# Changes to a minibinder against a Bacteroidota phosphatidylinositol kinase

The target is a phosphatidylinositol kinase from Bacteroidota, possibly a single domain of it.

Target sequence: MRKAIVYCHDTEAGLLEESTPGRGYTFTYDKQYMMDRTHDPVSLTMPFREEPYQSGYLFPVFTNMLPEGANRKIVCRSWRLDEKDFFGLLLKIATHDTIGAITVKEVES

Starting binder sequence: MTREEIVEILTPIFEILFEANWGYYKRRFKEFLKDQGFPPNTPYSSPAFSYFKDLEKDKFLHKEYRKIRQ

In silico complex, binder last:
């Protein structure tokens, strides 16, 4: 099981969890984050709700942050990462100093 | 106009464009299969195809949302 705190514009937005490597994902919005009407959802396809989101694949908003094609191969080779380990790639790439609104920080398990 | 209203408007538009540009999306699906390590003959009935379409929809929605909000 791996976990990451997801930030949107440097504010804690929720918790992303991988229950089964590569196959089981849960995203739960932080309640305080949702209550502030100035905050944006992490994705247009994941509106605010209290019920956790569940998916067999990493949620599109995160997968679409990852490098594709030749760039993916270069990154995975450089960091000795499995190209099929999207969550592992996310943890390496989407730390602080990304150019997007969303960053993640691994939570020790 | 709320984000949900915008998504409701854009979702059927994405479906139309996805069908209208099927040749392009077939090529992108082949690339996706190769990048993700799925078999090249993965059928369109597979969860992998549904996931691919969700990825493309997410890209489309965010791209169009930015244009509307500019």
């Amino acid at each position: 099981m791996r976990k990451a705190i997801v930030y949107c514009h440097d504010t804690e937005a929720g918790l992303l969890e991988e229950s089964t490597p590569g196959r089981g994902y849960t995203f739960t919005y932080d309640k305080q984050y949702m209550m502030d009407r100035t905050h944006d959802p992490v994705s247009l396809t994941m509106p605010f709700r209290e019920e956790p989101y569940q998916s067999g694949y990493l949620f599109p908003v995160f997968t679409n942050m990852l490098p594709e094609g030749a760039n993916r191969k270069i990154v995975c080779r450089s960091w000795r990462l499995d190209e099929k380990d999207f969550f592992g790639l996310l943890l390496k790439i989407a730390t602080h100093d990304t150019i997007g609104a969303i960053t993640v920080k691994e939570v020790e398990s | 106009m709320t984000r949900e209203e915008i998504v409701e408007i854009l979702t059927p538009i994405f479906e139309i464009l996805f069908e209208a540009n099927w040749g392009y999306y077939k090529r992108r699906f082949k690339e996706f299969l190769k990048d993700q390590g799925f078999p090249p003959n993965t059928p369109y009935s597979s969860p992998a195809f549904s996931y691919f379409k969700d990825l493309e929809k997410d890209k489309f929605l965010h791209k169009e949302y930015r244009k509307i909000r500019q």

All structures here are modelled, and every statement about binding is a prediction drawn from them rather than a measurement.

## Arginine in place of Lys59

What does a different positive side chain do here on the binder's second helix? Predicted affinity stays about the same, and the starting design remains the incumbent. Both residues rest against target Asn64 and form a salt bridge with target Glu68. Arginine adds a hydrogen bond to that asparagine, without evident benefit.

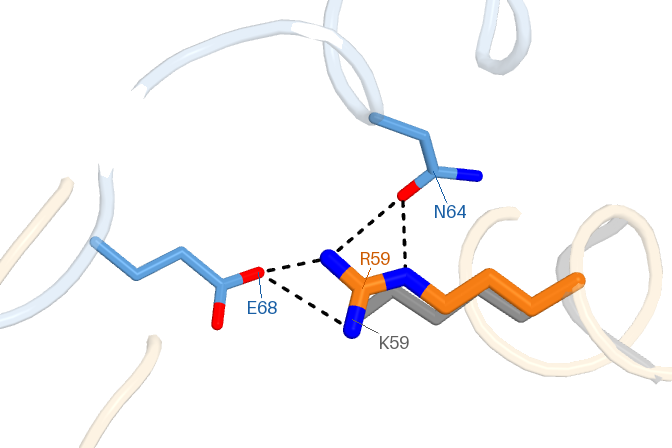
Arginine in place of Lys59, with the old side chain gray, the new one orange, and target Asn64 and Glu68 blue. These views use one predicted model apiece and draw its polar contacts as dashes; some don't hold up in repeat predictions, and the text doesn't count them.

## Methionine in place of Val7, lysine in place of Arg28

How do these two first-helix changes fare? Predicted affinity decreases. Methionine keeps valine's contact with target Leu44, while lysine gives up arginine's faint touch on target Glu68. Binder Leu55 also stops packing against target Asn64. These small losses may add up, but neither change can be blamed alone.

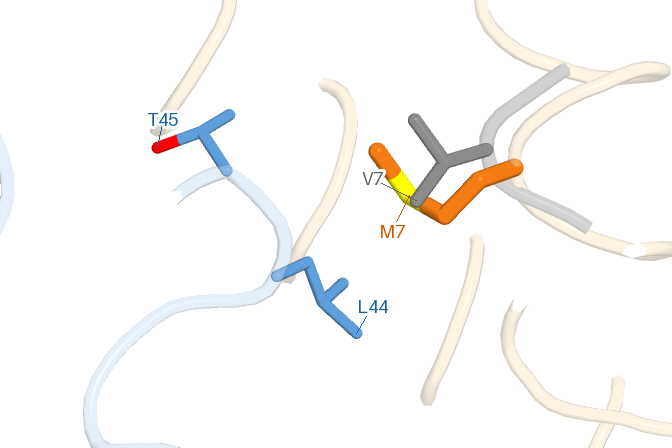
Methionine in place of Val7, beside target Leu44 and Thr45.

## Alanine in place of Asp58

What happens when this second-helix side chain shrinks to a methyl group? Predicted affinity decreases sharply. The aspartate hydrogen-bonds to target Ser43 and Asn64 and lies against target Pro60. Alanine's side chain cannot make such bonds, and the variant has no reliable bound position, suggesting that the carboxylate is an anchor.

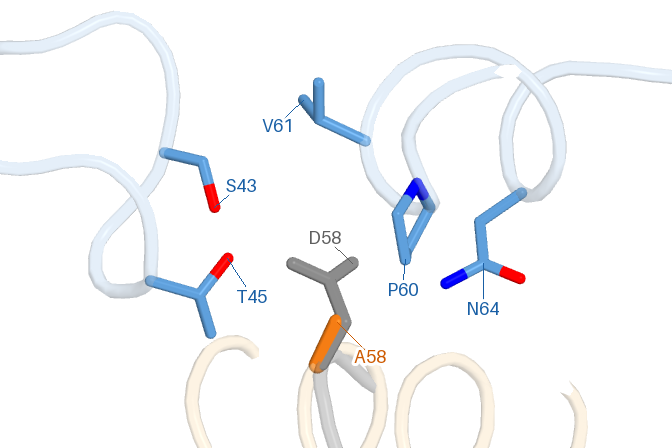
Alanine in place of Asp58, among target Ser43, Thr45, Pro60, Val61 and Asn64.

## Threonine in place of Ala48, tyrosine in place of Lys59

Do two hydroxyl-bearing residues suit the second helix? Together they decrease predicted affinity. Threonine, like alanine, only grazes target Tyr57. Tyrosine loses lysine's salt bridge to target Glu68 and most of its contact with target Asn64. That loss plausibly outweighs new hydrogen bonds from binder Gln36 to target Arg72 and binder Asp58 to target Thr45.

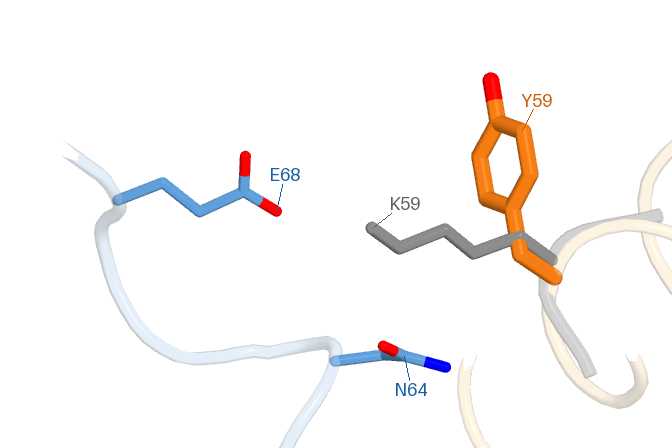
Tyrosine in place of Lys59, near target Asn64 and Glu68.

## Lysine in place of Ala48, tryptophan in place of Tyr51

What comes of enlarging two second-helix residues near target Tyr57? There is a large decrease in predicted affinity, and the binder's placement becomes uncertain. In the incumbent, Tyr51 fits against target Tyr57, Leu58 and Thr63, hydrogen-bonding to the leucine's backbone and to the threonine. Tryptophan is bulkier and lacks the hydroxyl, which may spoil that fit, though the lysine could contribute.

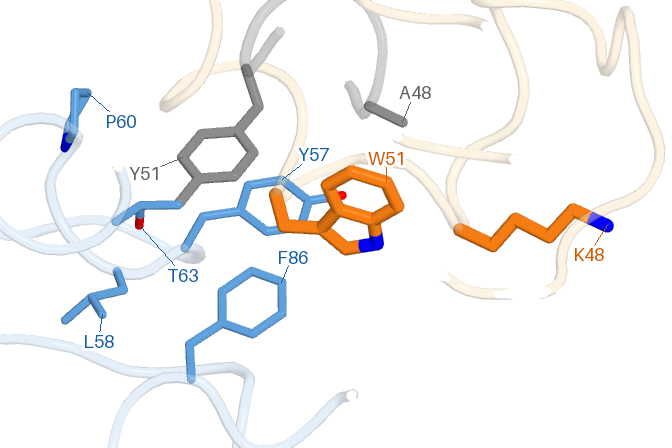
Tryptophan in place of Tyr51 and lysine in place of Ala48, overlaid on the incumbent's pose near target Tyr57, Leu58 and Thr63.

## Alanine in place of Gly37

Does one added methyl group in the binder's loop matter? Predicted affinity decreases greatly, with no dependable pose for the variant. Glycine merely brushes target Lys84, so direct contacts do not explain this. The loop may need a backbone shape that glycine adopts more easily than alanine.

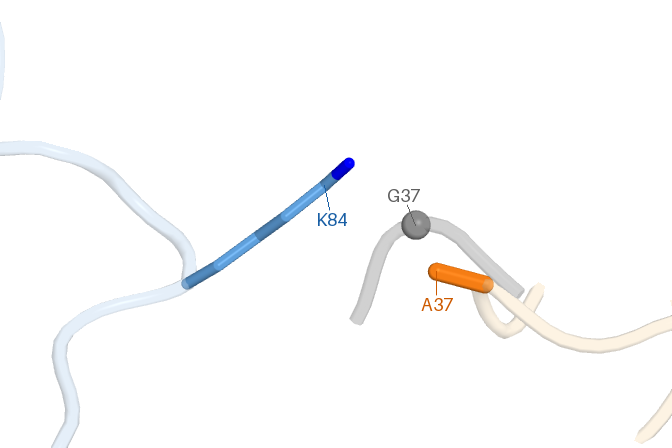
Alanine in place of Gly37, overlaid on the incumbent's pose beside target Lys84.

## Asparagine in place of His62

How does a small amide compare with a ring here on the second helix? Predicted affinity increases greatly, and this design becomes the incumbent. Asparagine keeps histidine's hydrogen bond to the backbone of target Leu44 and adds one to target Ser43, though it no longer packs against the leucine.

Nearby, binder Leu61 now meets target Leu44, and binder Asp58 touches and hydrogen-bonds to target Thr45. The smaller polar residue probably lets the helix settle more snugly along this target loop.

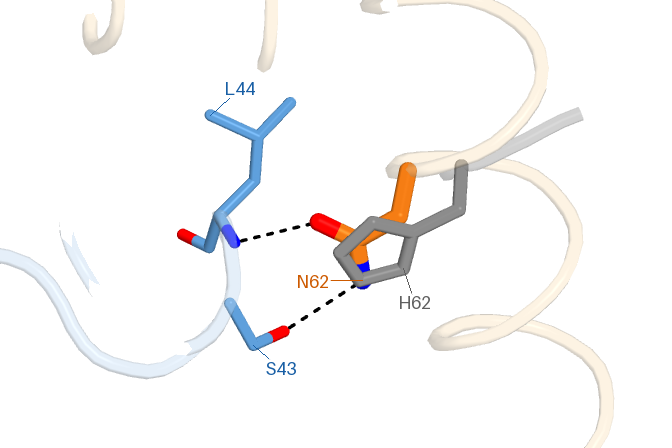
Asparagine in place of His62, beside target Ser43 and Leu44.

## Isoleucine in place of Gln36, glutamate in place of Leu55

What if the first helix gains a hydrophobic residue and the second an acid? Predicted affinity decreases steeply, and no convincing complex emerges. In the incumbent, Gln36 leans on target Phe86, and Leu55 covers target Pro60 and Thr63. Burying a charge on the latter patch is probably costly, although the isoleucine's share is unknown.

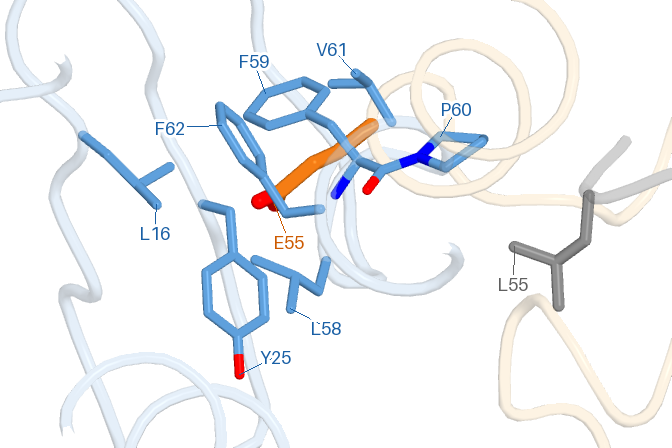
Glutamate in place of Leu55, overlaid on the incumbent's pose with target Leu58, Phe59, Pro60 and Val61.

## Lysine in place of Arg28, histidine in place of Asn62

What follows when histidine returns alongside a first-helix lysine? A large decrease in predicted affinity follows. Histidine touches target Ser43 but makes neither of asparagine's hydrogen bonds, and binder Asp58 loses its bond to target Thr45. Lysine drops the salt bridge that the incumbent's Arg28 makes with target Glu68, and binder Asp35 loses packing too. The result fits a preference for asparagine, but both changes may count.

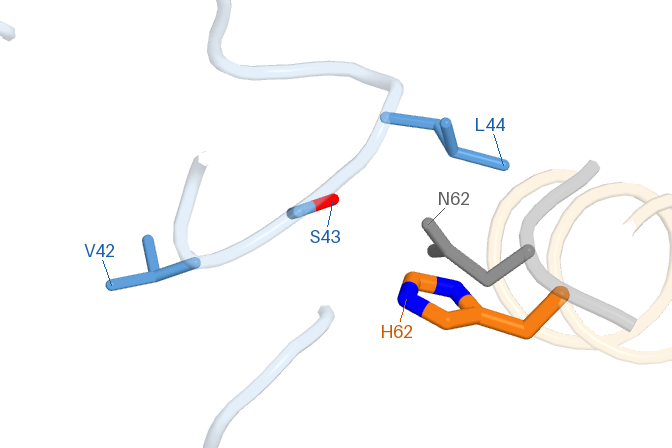
Histidine in place of Asn62, near target Val42, Ser43 and Leu44.

## Serine in place of Val7, methionine in place of Arg69

How does the binder respond to a change near each end of its chain? Its predicted affinity decreases. Small, polar serine scarcely reaches target Leu44, which valine packs against, and neutral methionine cannot replace arginine's salt bridge to target Asp40. Either loss could be responsible, as could binder Asp35's lost packing against target Glu68 and Arg72.

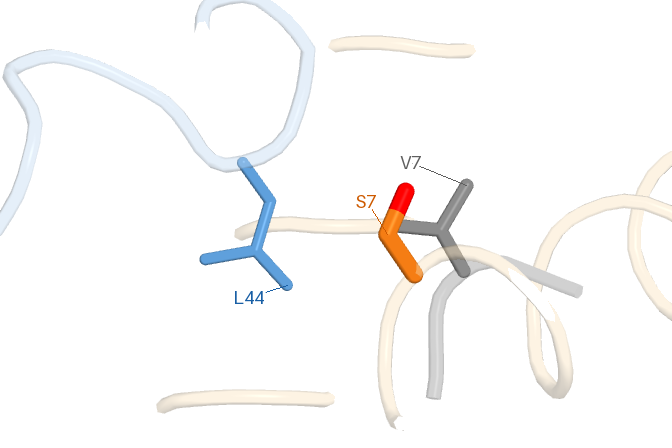
Serine in place of Val7, beside target Leu44.

## Leucine in place of Ala48

Does a longer hydrophobic side chain on the second helix make a difference here? Predicted affinity is essentially unchanged, so alanine stays. Leucine does rest against target Tyr57, which alanine hardly reaches. Target Arg72 meanwhile gains a hydrogen bond from binder Gln36 and loses packing with binder Asp35. The added contact brings no clear net advantage.

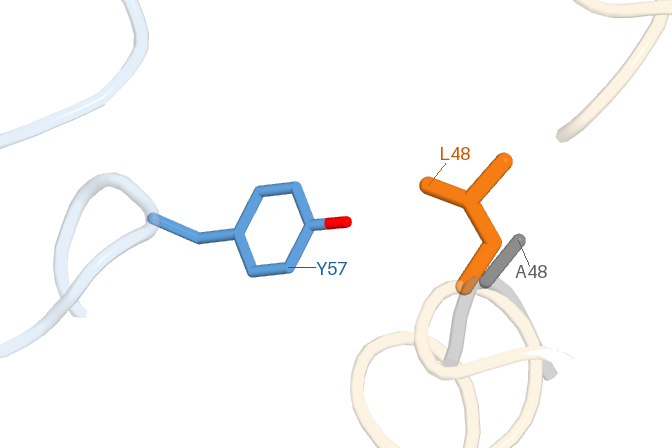
Leucine in place of Ala48, beside target Tyr57.

## Alanine in place of Ile6, isoleucine in place of Tyr51

What is the effect of a smaller side chain on each helix? Predicted affinity decreases markedly. Binder Ile6 has only a marginal contact with target Leu44 to lose. Isoleucine at binder position 51 still meets target Tyr57, but the hydrogen bonds to target Leu58 and Thr63 vanish. That seems the likelier cause, and a new bond from binder Asp54 to target Tyr57 does not compensate.

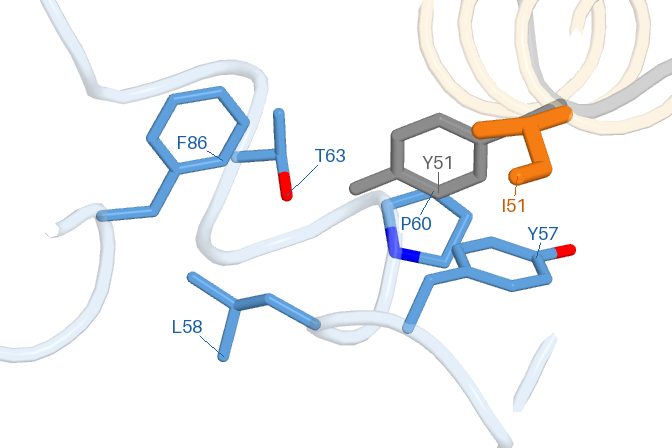
Isoleucine in place of Tyr51, among target Tyr57, Leu58, Pro60 and Thr63.

## Tyrosine in place of Arg3

How does an aromatic ring compare with a charge at the start of the first helix? Predicted affinity holds about level, and arginine is kept. Tyrosine lies against target Pro41 and Leu44 as arginine does, replacing the salt bridge to target Asp40 with a hydrogen bond and packing. A positive charge therefore seems optional here.

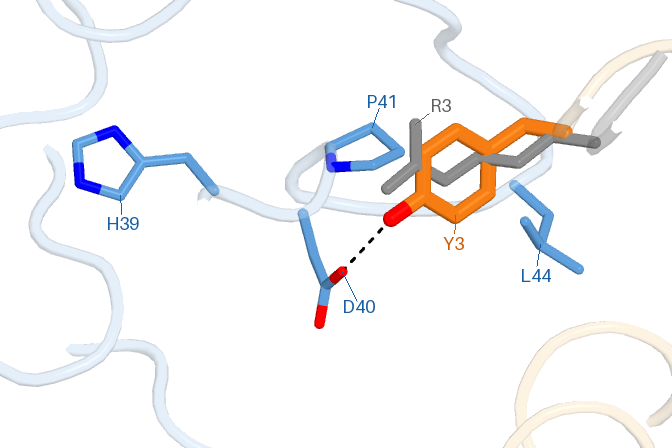
Tyrosine in place of Arg3, near target His39, Asp40, Pro41 and Leu44.

## Histidine in place of Asp35, valine in place of Tyr51

What if the first helix gains a ring while the second gives one up? The pair decreases predicted affinity. Histidine preserves aspartate's hydrogen bond to the backbone of target Gly69 and its contact with target Arg72, but not with target Glu68. Valine retains only the packing against target Tyr57. Tyrosine's missing hydrogen bonds are again a plausible cause, though this trial does not isolate them.

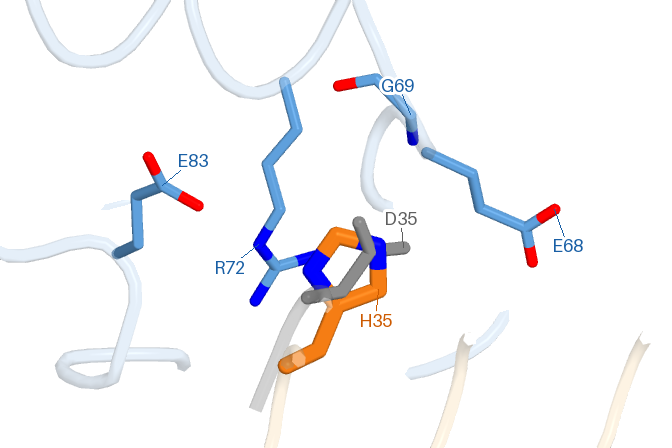
Histidine in place of Asp35, near target Glu68, Gly69 and Arg72.

## Glutamate in place of Lys26, arginine in place of Gln36

What does rearranging charge along the first helix do? Predicted affinity increases, and both changes pass into the new incumbent. Binder position 26 has no lasting target contact either way. Arg36 keeps glutamine's packing against target Phe86, although it sits close to the like charge of target Arg72.

Its neighbour, binder Asp35, trades packing contacts for salt bridges to target Arg72 and Lys73. These may outweigh the repulsion, but neither change can be credited separately.

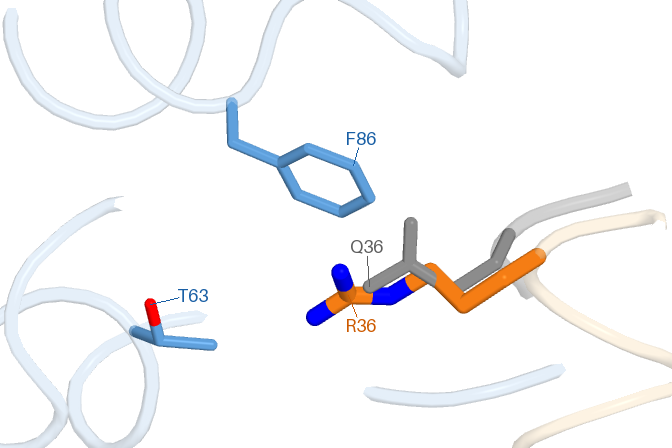
Arginine in place of Gln36, with target Thr63 and Phe86.

## Valine in place of Tyr51, glutamine in place of Leu55

How do these changes, one turn apart on the second helix, play out? They bring a large decrease in predicted affinity. Valine touches target Tyr57 but lacks tyrosine's hydrogen bonds and its contact with target Pro60. Glutamine still meets that proline, but hydrogen-bonds to target Thr63 where leucine packs against it. Binder Asp35 also loses its bridge to target Lys73. Thinner hydrophobic cover probably compounds the loss of the hydroxyl.

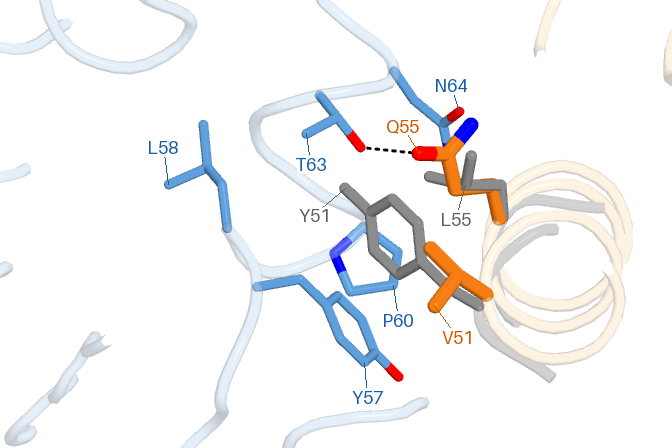
Glutamine in place of Leu55 and valine in place of Tyr51, near target Tyr57, Pro60, Thr63 and Asn64.

## Isoleucine in place of Leu55, arginine in place of Lys59

Do two conservative changes on the second helix shift the prediction? Predicted affinity barely moves, and the incumbent stands. Isoleucine reproduces leucine's packing against target Pro60 and Thr63 and its backbone hydrogen bond to target Asn64. Arginine maintains the salt bridge to target Glu68. Similar chemistry appears sufficient at both positions.

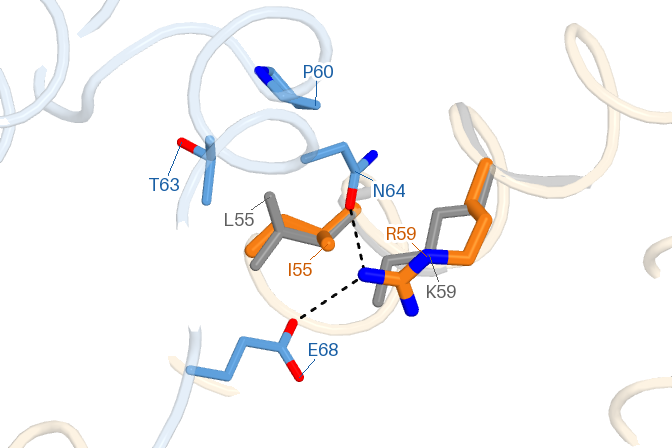
Isoleucine in place of Leu55 and arginine in place of Lys59, near target Pro60, Thr63, Asn64 and Glu68.

## Leucine in place of Phe38, arginine in place of Lys59

What if the same arginine comes with a smaller loop residue? Predicted affinity is much as before, so neither change is kept. Binder Phe38 only skims target Tyr57, leaving little for leucine to lose, and arginine again pairs with target Glu68. Other shifts may cancel: binder Tyr65 gains a hydrogen bond to target Asp40, while binder Asp35 loses its bridge to target Lys73.

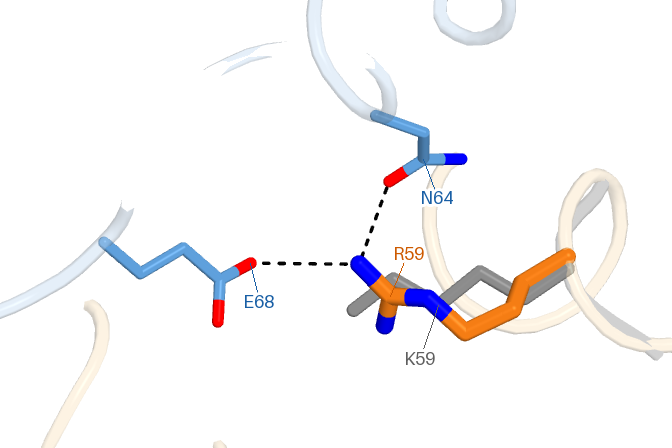
Arginine in place of Lys59, beside target Asn64 and Glu68.

## Asparagine in place of Lys30, arginine in place of Lys59

And if that arginine accompanies the removal of a first-helix charge? There is no appreciable difference in predicted affinity, and the incumbent remains. Neither residue at binder position 30 engages the target steadily. Arginine exchanges packing against target Asn64 for a hydrogen bond and keeps the bridge to target Glu68, apparently an even trade.

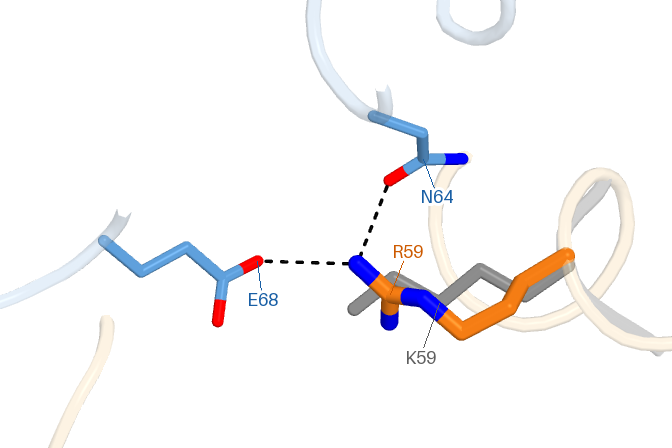
Arginine in place of Lys59, with target Asn64 and Glu68.

## What does this target want from a binder?

The best design overall carries glutamate in place of Lys26, arginine in place of Gln36 and asparagine in place of His62. Its predicted affinity is far above that of the start, and its interface is modelled with confidence.

Final binder sequence: MTREEIVEILTPIFEILFEANWGYYERRFKEFLKDRGFPPNTPYSSPAFSYFKDLEKDKFLNKEYRKIRQ

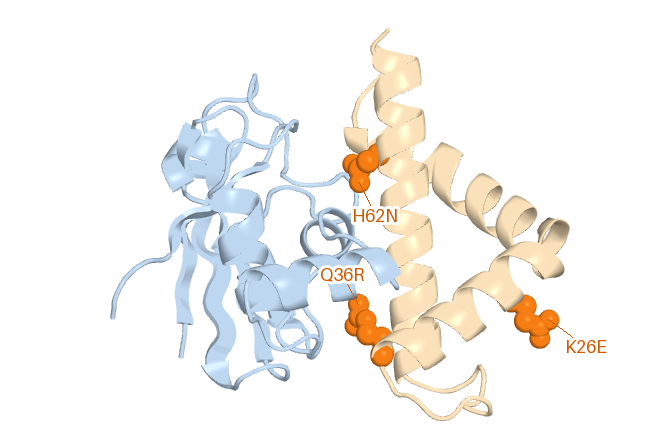
The whole final complex, with the target pale blue, the binder pale orange, and side chains that differ from the start as orange spheres.

The predictions favor compact polar residues on the binder's second helix, facing the target loop from Ser43 to Thr45. Binder Asp58 hydrogen-bonds to target Ser43, Thr45 and Asn64, while binder Asn62 bonds to target Ser43 and the backbone of target Leu44. Single changes support both, as well as the glycine at binder loop position 37.

Paired changes point, less directly, to tyrosine at binder position 51, where it both packs and hydrogen-bonds, and to leucine or isoleucine at 55, over target Pro60 and Thr63. Either lysine or arginine serves at binder position 59, opposite target Glu68, and either arginine or tyrosine at 3. The favored design also sets Val7 against target Leu44, Arg28 against target Glu68, Arg69 against target Asp40, and Asp35 against target Arg72 and Lys73, the last pairing appearing when binder Glu26 and Arg36 arrive together.

The predictions argue against alanine at binder position 37 or 58, histidine at 62, replacing Tyr51, a polar or charged residue at 55, and losing the positive charge at 59. Extra contact alone, as with leucine at binder position 48, does not ensure an increase in predicted affinity.